Client: A loop glutamate, salt-bridged to an arginine of my 91-residue minibinder, marks this site on an exo-alpha-sialidase from Alphaproteobacteria.

The target sequence is: MKSELTAALWLLPILAAGATEHTAPLPAGELSHIHGVVLPAGSDDVLLATHFGLYAVNRTGMATMISAAADDFMGFTSGTDGRLYASGHPGSGGNTGVIGTSGAGAEWSHLSDGVGGPVDFHAMTVSPADPDTLYGSYGGVQVSRDGGRTWALAGSGPSELIDLAAAADEPGHVYAATTTGLHQSVDFGKTWSPVAEGAPVTAVEVASDGGLHAFVPGTGFLALNDTSELVPVGEMKNTVVLHMAFDPDDQEHLVAVTAESQVISSMDGGRSWSSFAP

My starting binder is: GALMIRALRALLENKQPEDPIAQAIEEIIALVKSTDSVAVNKKKRKKIRKKLEKILAKVDDRIDEIIIKILLGFLGVLRDEDEERERRRRQ

Computed backbone of the complex, before any changes:
């Protein structure tokens, strides 16, 4: 009896050492409180911004924390030049303001506080038409025209704003997903007009070909056509999508994150969807 | 129905069963699952809306706030559809 217990105690230290130092990889399905998603160019990985750090999810569905700390990453987005931007909360408290990196997400630099900051942008987007133009939402819509170094309050934005996606045609053109529909501004966020109304729009994103896409719970995945109408692409009646990202290398490949923290992907332009990881 | 249930279950993520907020969410789930459809039962929709507004005042997580606002939006859509059906009946 005593010798077996002694042998068991001996073996325990070996099992603990390797896992704790590197925040051991975990199945992506164990992540929660996901605030954003990016598909970086030239990689098969998916980047997930969470309340508990920034994670890279590989092709086998295993997630590894790539940020230096388990900070809250909000407003997570990428520009067409490959730069990543975020806001959020450090673990020590307060707001981050605006941070950016040209790396893979391990090291971040403070860019600015924003107006009335430090801000915690809940949604942020970079103009595909001008990578120096950024939009952020935090008690209103703010705009930067110098790569996030300085910000101005553009206005209050549309009511009940959920998500932002800058349009690909002009730097001053931006869409907003709201609980009542899809809205747009053509004047750098100063004034807004409806594009589609009558139901919540919970996510918006622009594909690399410039096509605006939106998610409408109860309907599914839609695209804005050339007469400014939302037309169905893929039916998803029983899902709420909160975040979407297009693969910059493949227009048919995109990823979405549901309100239940499920990561799903499409390989056919959003017509059908499956779990990202096997 | 099923869409509202999924959104409500997302609110339960990482909450303890004894949390008053989690208990309130479970009560709403029970109301949505009961035999009188939220699509046509105005009294049930009003009860659910009041419970959701009370929860919204107490949460401090941004994802939870967004999900509750989406749920309130669903109730608005159901009310508008119900009112349109009643208008057509009178025509």
């Amino acid at each position: 009896m005593k010798s077996e217990l002694t042998a068991a105690l001996w073996l325990l230290p070996i099992l603990a050492a390797g896992a704790t130092e590197h925040t051991a990889p975990l199945p992506a399905g164990e992540l929660s409180h996901i605030h954003g998603v990016v598909l970086p160019a030239g990689s098969d990985d998916v980047l997930l911004a969470t309340h508990f750090g920034l994670y890279a999810v590989n092709r086998t569905g295993m997630a590894t924390m790539i940020s230096a700390a388990a900070d809250d990453f909000m407003g997570f987005t990428s520009g067409t030049d490959g730069r990543l931007y975020a806001s959020g909360h450090p673990g020590s408290g307060g707001n981050t303001g605006v941070i950016g990196t040209s790396g893979a997400g391990a090291e971040w630099s403070h860019l600015s506080d924003g107006v009335g900051g430090p801000v915690d942008f809940h949604a942020m987007t970079v103009s595909p038409a001008d990578p120096d133009t950024l939009y952020g939402s935090y008690g209103g819509v703010q705009v930067s025209r110098d790569g996030g170094r300085t910000w101005a309050l553009a206005g209050s934005g549309p009511s009940e704003l959920i998500d932002l996606a800058a349009a690909a045609d002009e730097p001053g053109h931006v869409y907003a997903a709201t609980t009542t529909g899809l809205h747009q501004s053509v004047d750098f966020g100063k004034t807004w007009s409806p594009v589609a109304e009558g139901a919540p729009v919970t996510a918006v994103e622009v594909a690399s070909d410039g096509g605006l896409h939106a998610f409408v719970p109860g309907t599914g995945f839609l695209a804005l056509n050339d007469t400014s109408e939302l037309v169905p692409v893929g039916e998803m009646k029983n899902t709420v999508v909160l975040h979407m990202a297009f693969d910059p290398d493949d227009q048919e490949h995109l990823v979405a994150v549901t309100a239940e923290s499920q990561v799903i992907s499409s390989m056919d332009g959003g017509r059908s969807w499956s779990s990202f990881a096997p | 129905g099923a869409l509202m249930i999924r959104a409500l279950r997302a609110l339960l993520e990482n909450k303890q069963p004894e949390d008053p907020i989690a208990q309130a969410i479970e009560e709403i789930i029970a109301l949505v699952k009961s035999t009188d459809s939220v699509a046509v039962n105005k009294k049930k929709r009003k009860k659910i809306r009041k419970k959701l507004e009370k929860i919204l005042a107490k949460v401090d997580d941004r994802i939870d706030e967004i999900i509750i606002k989406i749920l309130l939006g669903f109730l608005g859509v159901l009310r508008d559809e119900d009112e349109e059906r009643e208008r057509r009946r009178r025509q």

Consultant: Every structure and outcome we discuss is a computed prediction, with nothing measured. The binder meets the site mainly through helices 1 and 4. The residues being changed are always the binder's, and the partners they touch are the target's. Each design is compared with the best so far, the parent sequence.

Client: What do Leu3Phe and Ile70Phe do? Leu3, in helix 1, rests against target Pro217, Asn238 and Thr239, and Ile70, in helix 4, against Thr202.

Consultant: The design scores about level with the parent sequence, which stays. Both rings reach target Pro217 and Val240, while binder Phe74 loses Pro217, so they may simply trade one contact for another.

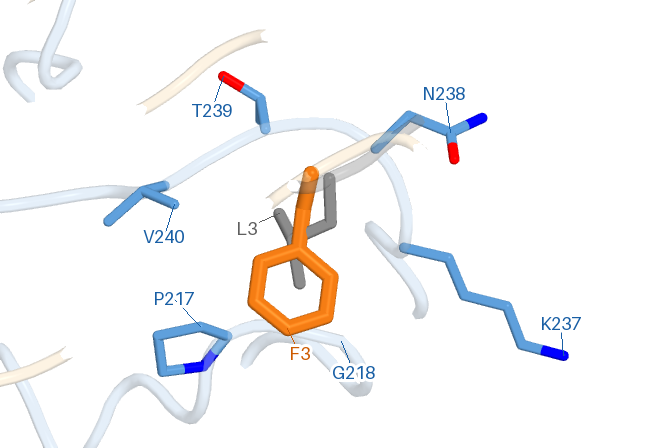
Leu3Phe near target Pro217, Asn238 and Val240, with the old side chain gray, the new one orange and target residues blue. Here and below, any dashes link polar atoms that lie close in one sampled model; the discussion ignores those that don't recur across predictions.

Client: And Arg6Lys with Ile67Arg? Arg6, in helix 1, makes that salt bridge to target Glu260 and hydrogen-bonds to the Asn238 backbone. Ile67, in helix 4, touches Ala259.

Consultant: This scores below the parent sequence. Lys6 keeps both polar interactions, and Arg67 hydrogen-bonds to the Ala259 backbone, but binder Ala10 and Phe74 lose some packing. A long, charged side chain may fit poorly at 67.

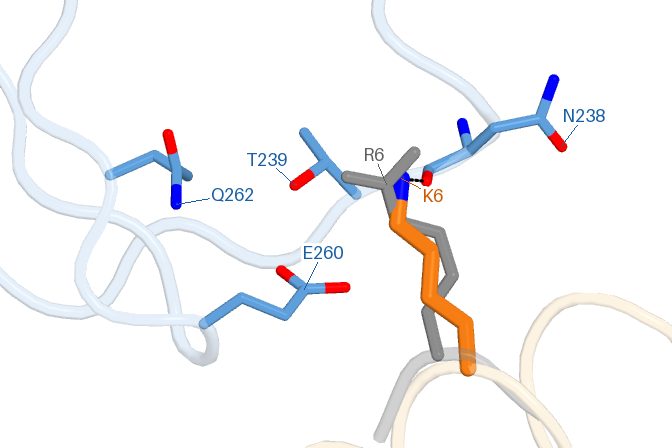
Arg6Lys beside target Asn238 and Glu260.

Client: How about Leu3Asn and Arg62Phe? Leu3 lies by target Pro217, while Arg62, in helix 4, leans on Met74 and His122 and hydrogen-bonds to the latter.

Consultant: The pair scores below the parent sequence. Phe62 adds target His35 but lacks the hydrogen bond, and Asn3 only grazes the surface. Losing leucine's nonpolar packing is one plausible cost.

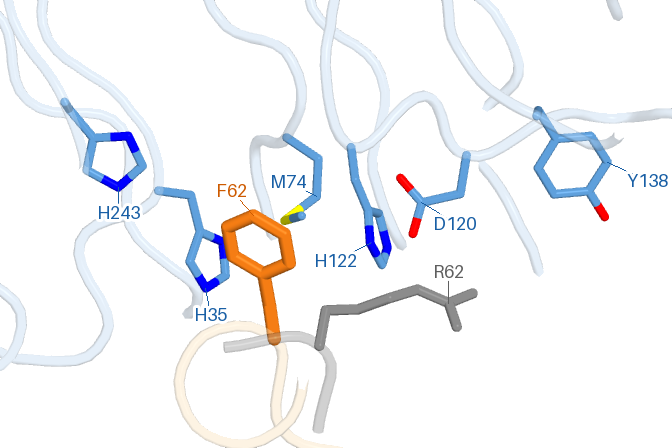
Arg62Phe among target His35, Met74 and His122.

Client: Take Leu3Phe, Ala10Gln and Glu13Ala, all in helix 1. Leu3 meets target Pro217, Ala10 sits against Ala259 and Glu260, and Glu13 hydrogen-bonds to Ser261.

Consultant: That scores far below the parent sequence, and the binder has no reliable placement from which to read contacts. Glutamine may crowd position 10, and alanine cannot make the side-chain hydrogen bond at 13.

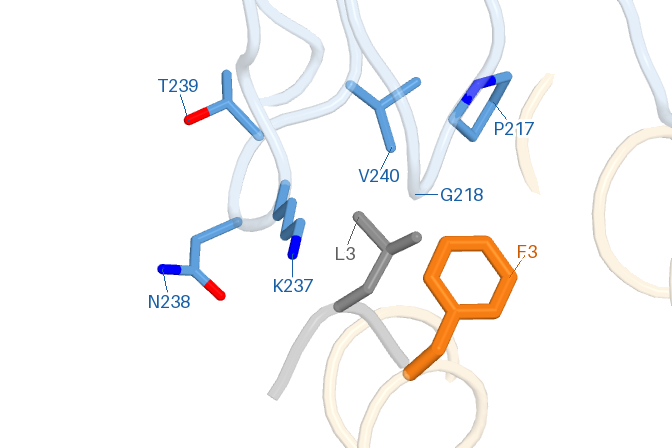
Leu3Phe with target Pro217, Asn238 and Thr239.

Client: What of Arg6Ala and Arg62Lys? The first arginine holds target Asn238 and Glu260, the second Met74 and His122.

Consultant: Together they score below the parent sequence. Ala6 hardly reaches its neighbors, and Lys62 keeps the packing without the hydrogen bond. Giving up polar interactions with nothing in return probably explains it.

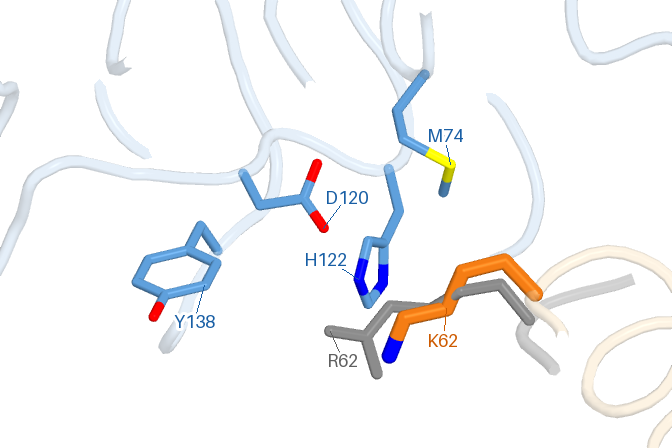
Arg62Lys next to target Met74 and His122.

Client: And Leu3His with Phe74His? Both old residues touch target Pro217, and Phe74, in helix 4, also covers Pro200.

Consultant: This design scores far below the parent sequence. Neither histidine finds a lasting contact, the binder shifts, and its Arg6 lets go of target Asn238 and Glu260. The prolines seem to need hydrophobic partners to hold this end in place.

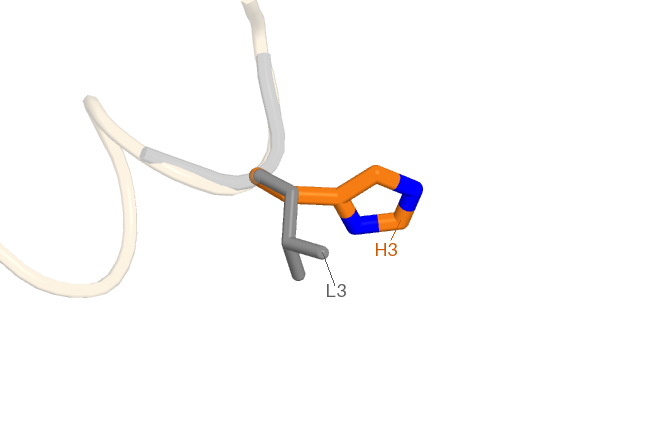
Leu3His, with the old binder laid onto the new pose and no target residue close enough to draw.

Client: What happens with Arg6Tyr and Arg62Trp? Again, these arginines engage target Asn238 and Glu260, and Met74 and His122.

Consultant: The design scores far above the parent sequence and replaces it, carrying both changes forward. Tyr6 lies across target Asn238, Thr239, Val240 and Glu260, while Trp62 rests on Met74 and His122. Broad aromatic packing apparently outweighs the lost salt bridge and hydrogen bonds, though this design cannot divide the credit.

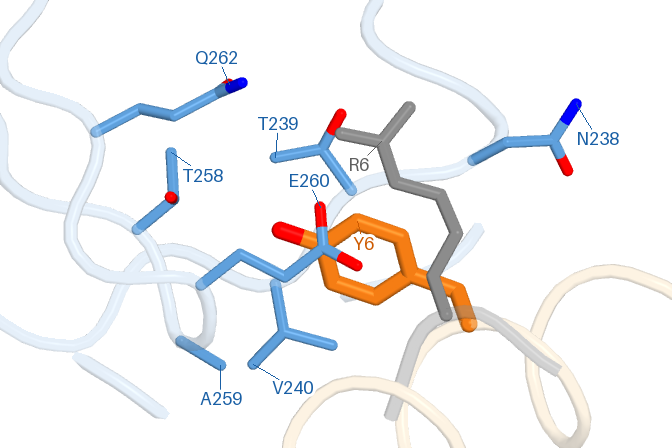
Arg6Tyr by target Asn238, Thr239, Val240 and Glu260.

Client: From there, consider Leu3Phe, Tyr6Arg and Lys69Tyr. Leu3 touches target Pro217 and Asn238, Tyr6 spans the Asn238 loop, and Lys69, in helix 4, only brushes Glu160 and Thr179.

Consultant: It scores far below the new parent sequence. The binding position is too uncertain for contacts to explain why, though removing the Tyr6 ring is a candidate.

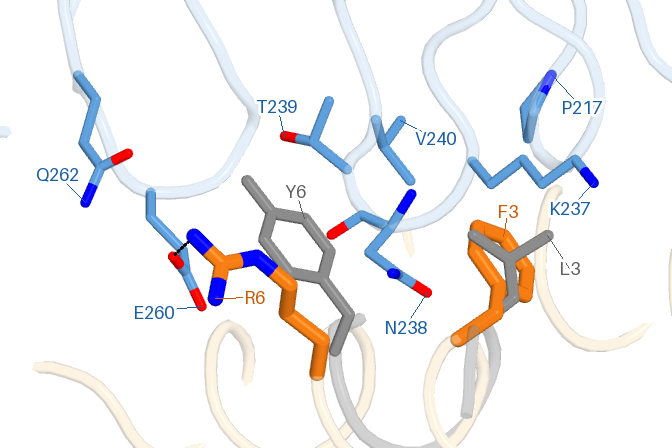
Tyr6Arg and Leu3Phe near target Pro217, Asn238 and Glu260.

Client: Suppose Leu3Phe and Lys69Tyr come with Ala10Val instead? Leu3 and Lys69 start with those same neighbors, and Ala10 touches target Ala259.

Consultant: That also scores far below the parent sequence. All three new residues make contact: Phe3 with target Pro217, Val10 with Ala259 and Glu260, and Tyr69 with Glu160 and Thr179. But binder Tyr6 loses Val240, Ile63 loses His35 and Phe74 loses Pro217. The extra bulk may disturb the fit elsewhere.

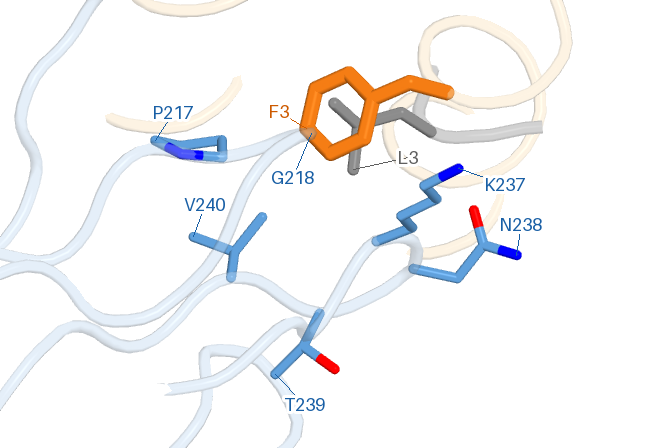
Leu3Phe alongside target Pro217, Gly218 and Val240.

Client: What about Tyr6Arg, Arg9Lys and Trp62Arg? The rings cover the target's Asn238 loop and its Met74 and His122, while Arg9, in helix 1, skims Glu260.

Consultant: The result scores far below the parent sequence. Arg6 and Arg62 recover their original polar interactions, and Lys9 has no stable partner. This is nearly the starting binder, so it probably just surrenders the earlier gain.

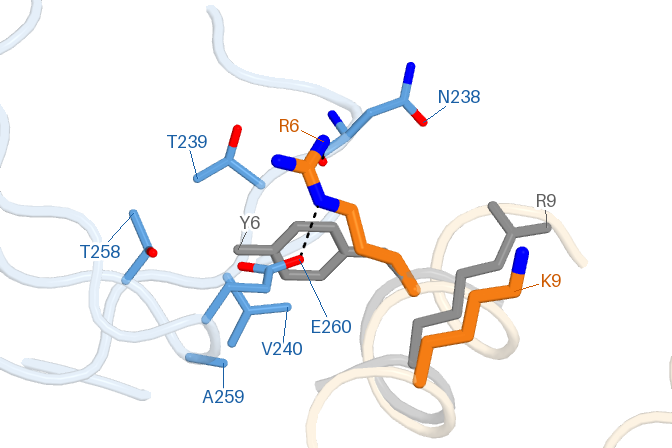
Tyr6Arg and Arg9Lys with target Asn238, Val240 and Glu260.

Client: And just Tyr6Arg with Lys69Tyr? Tyr6 lies over target Asn238 through Val240 and Glu260, and Lys69 is at the fringe of Glu160 and Thr179.

Consultant: Even with Trp62 retained, this scores far below the parent sequence. Tyr69 settles against target Glu160, Ile162 and Thr179, but Arg6 offers only the Glu260 salt bridge. That points toward the ring at 6 mattering, although Tyr69 could carry its own cost.

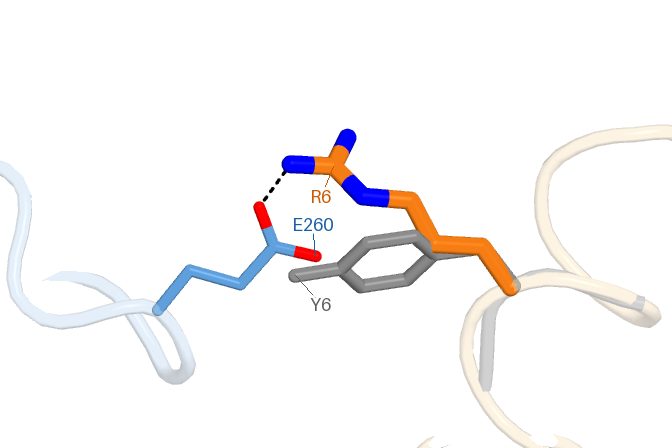
Tyr6Arg and target Glu260, with the old binder laid onto the new pose.

Client: How do Arg9Tyr, Glu13Thr and Ile70Val fare? Arg9 grazes target Glu260, Glu13 touches it and hydrogen-bonds to Ser261, and Ile70 meets Thr202.

Consultant: They score below the parent sequence. Tyr9 makes no persistent contact, Thr13 loses the hydrogen bond and scarcely reaches Glu260, and Val70 touches target Pro200 instead of Thr202. The shorter side chains at 13 and 70 may fill their places less well.

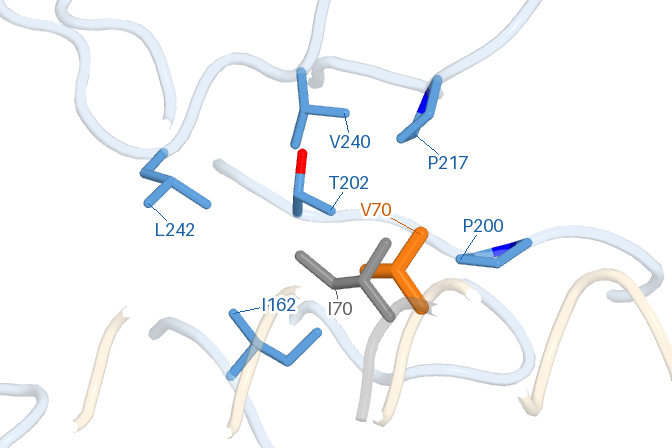
Ile70Val near target Ile162, Pro200 and Thr202.

Client: Consider Ala10Val, Glu13Arg and Gly73Asp. Ala10 contacts target Ala259, Glu13 contacts Glu260 and Ser261, and Gly73, in helix 4, lightly touches Thr179 and Pro200.

Consultant: This one scores far below the parent sequence, with no dependable pose to inspect. Enlarging two small residues that face the target might keep the helices from approaching closely, but that is conjecture.

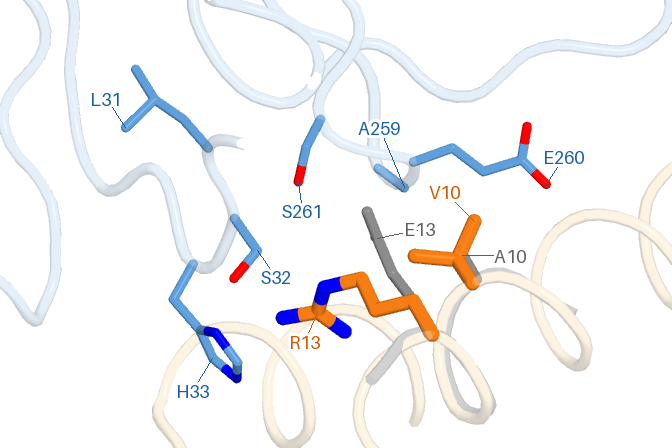
Glu13Arg and Ala10Val by target Ala259, Glu260 and Ser261, with the variant laid onto the earlier design's pose.

Client: Where do Ile5Val, Tyr6Arg and Trp62Arg lead? Ile5, in helix 1, has no regular partner on the target, Tyr6 covers the Asn238 loop and Glu260, and Trp62 meets Met74 and His122.

Consultant: They give a design that scores far below the parent sequence. Val5 likewise makes no lasting contact, both arginines resume their polar interactions, and binder Ile66 loses target Ile162. Here too, those interactions seem a poor exchange for the aromatic packing.

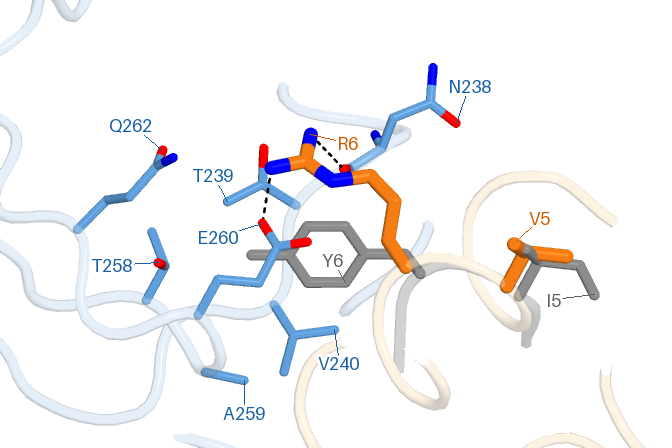
Tyr6Arg and Ile5Val with target Asn238, Val240 and Glu260.

Client: What comes of Glu13Lys, Asn14Phe and Trp62Arg? Glu13 engages target Glu260 and Ser261, Asn14, in the loop after helix 1, hydrogen-bonds to Ser32, and Trp62 rests on Met74 and His122.

Consultant: It scores above the parent sequence, so all three changes are carried forward. Lys13 lies along target Glu260 and hydrogen-bonds to its backbone, Phe14 covers Ser32 and Ser261, and Arg62 still meets Met74 and His122. Removing a negative charge beside Glu260 may help, as may the new ring, but neither is isolated. Tryptophan at 62 appears dispensable in this combination.

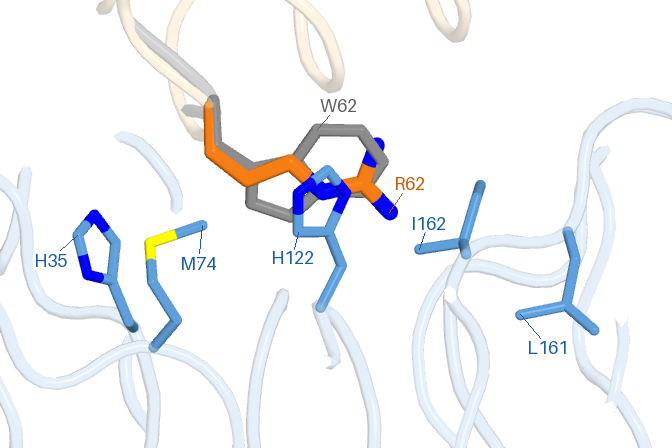
Trp62Arg near target His35, Met74 and His122.

Client: And Ala10Val with Arg62Trp? Ala10 now sits against target Ala259 and Glu260, and Arg62 against Met74 and His122.

Consultant: The pair scores far below the parent sequence. Val10 keeps the same neighbors, and Trp62 adds target His35, His243 and a hydrogen bond to His122, yet binder Phe14 loses Ser261 and binder Asp61 loses His33. Since tryptophan is tolerated in the previous parent sequence, crowding by valine is the likelier cause, though the two changes are not separated.

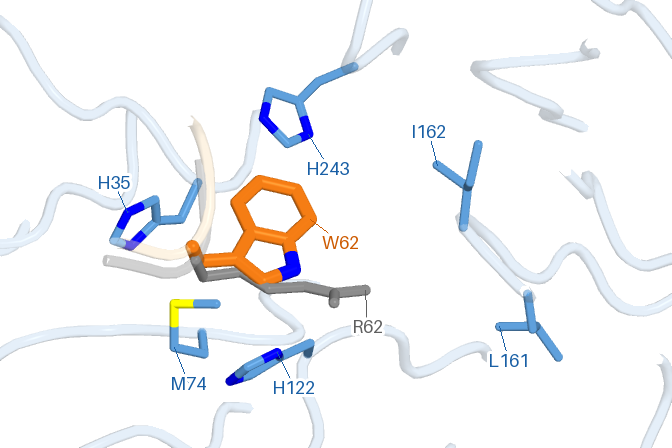
Arg62Trp among target His35, Met74, His122 and His243.

Client: Which design is best overall?

Consultant: The one with Arg6Tyr, Glu13Lys and Asn14Phe, with position 62 back at its original arginine. It scores far above the starting binder, and its interface is predicted with confidence.

Its sequence is: GALMIYALRALLKFKQPEDPIAQAIEEIIALVKSTDSVAVNKKKRKKIRKKLEKILAKVDDRIDEIIIKILLGFLGVLRDEDEERERRRRQ

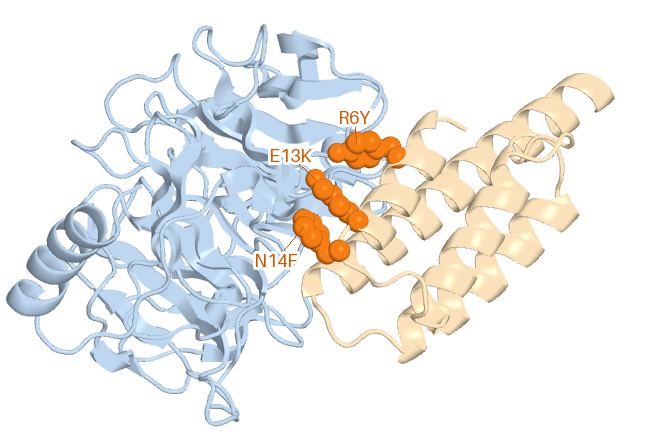
The whole final complex, with the target pale blue, the binder pale orange and the side chains that differ from the start as orange spheres.

Client: So what does this target want from a binder?

Consultant: Along helix 1, the predictions favor a hydrophobic residue at 3 against target Pro217, and tyrosine at 6 across the Asn238 loop and Glu260, where it also hydrogen-bonds to Thr258 in the best design. They favor a small alanine at 10 against Ala259, followed by Lys13 and Phe14, supported only as a combination, around target Glu260, Ser261 and Ser32.

Along helix 4, the modelled interface rests on nonpolar side chains: Ile63 against target His33, Ile34, His35 and Leu242, Ile67 against Ala259, Ile70 against Ile162 and Thr202, and Phe74 against Pro200 and Pro217. Position 62 takes a large side chain over target Met74 and His122, either arginine or tryptophan depending on the rest of the sequence.

The predictions disfavor polar residues at 3 and 74, valine or glutamine at 10, a return to arginine at 6, arginine at 67 and tyrosine at 69, though each is seen only alongside other changes. They also suggest judging a change by the whole interface, because new contacts at one position can come with losses at several others.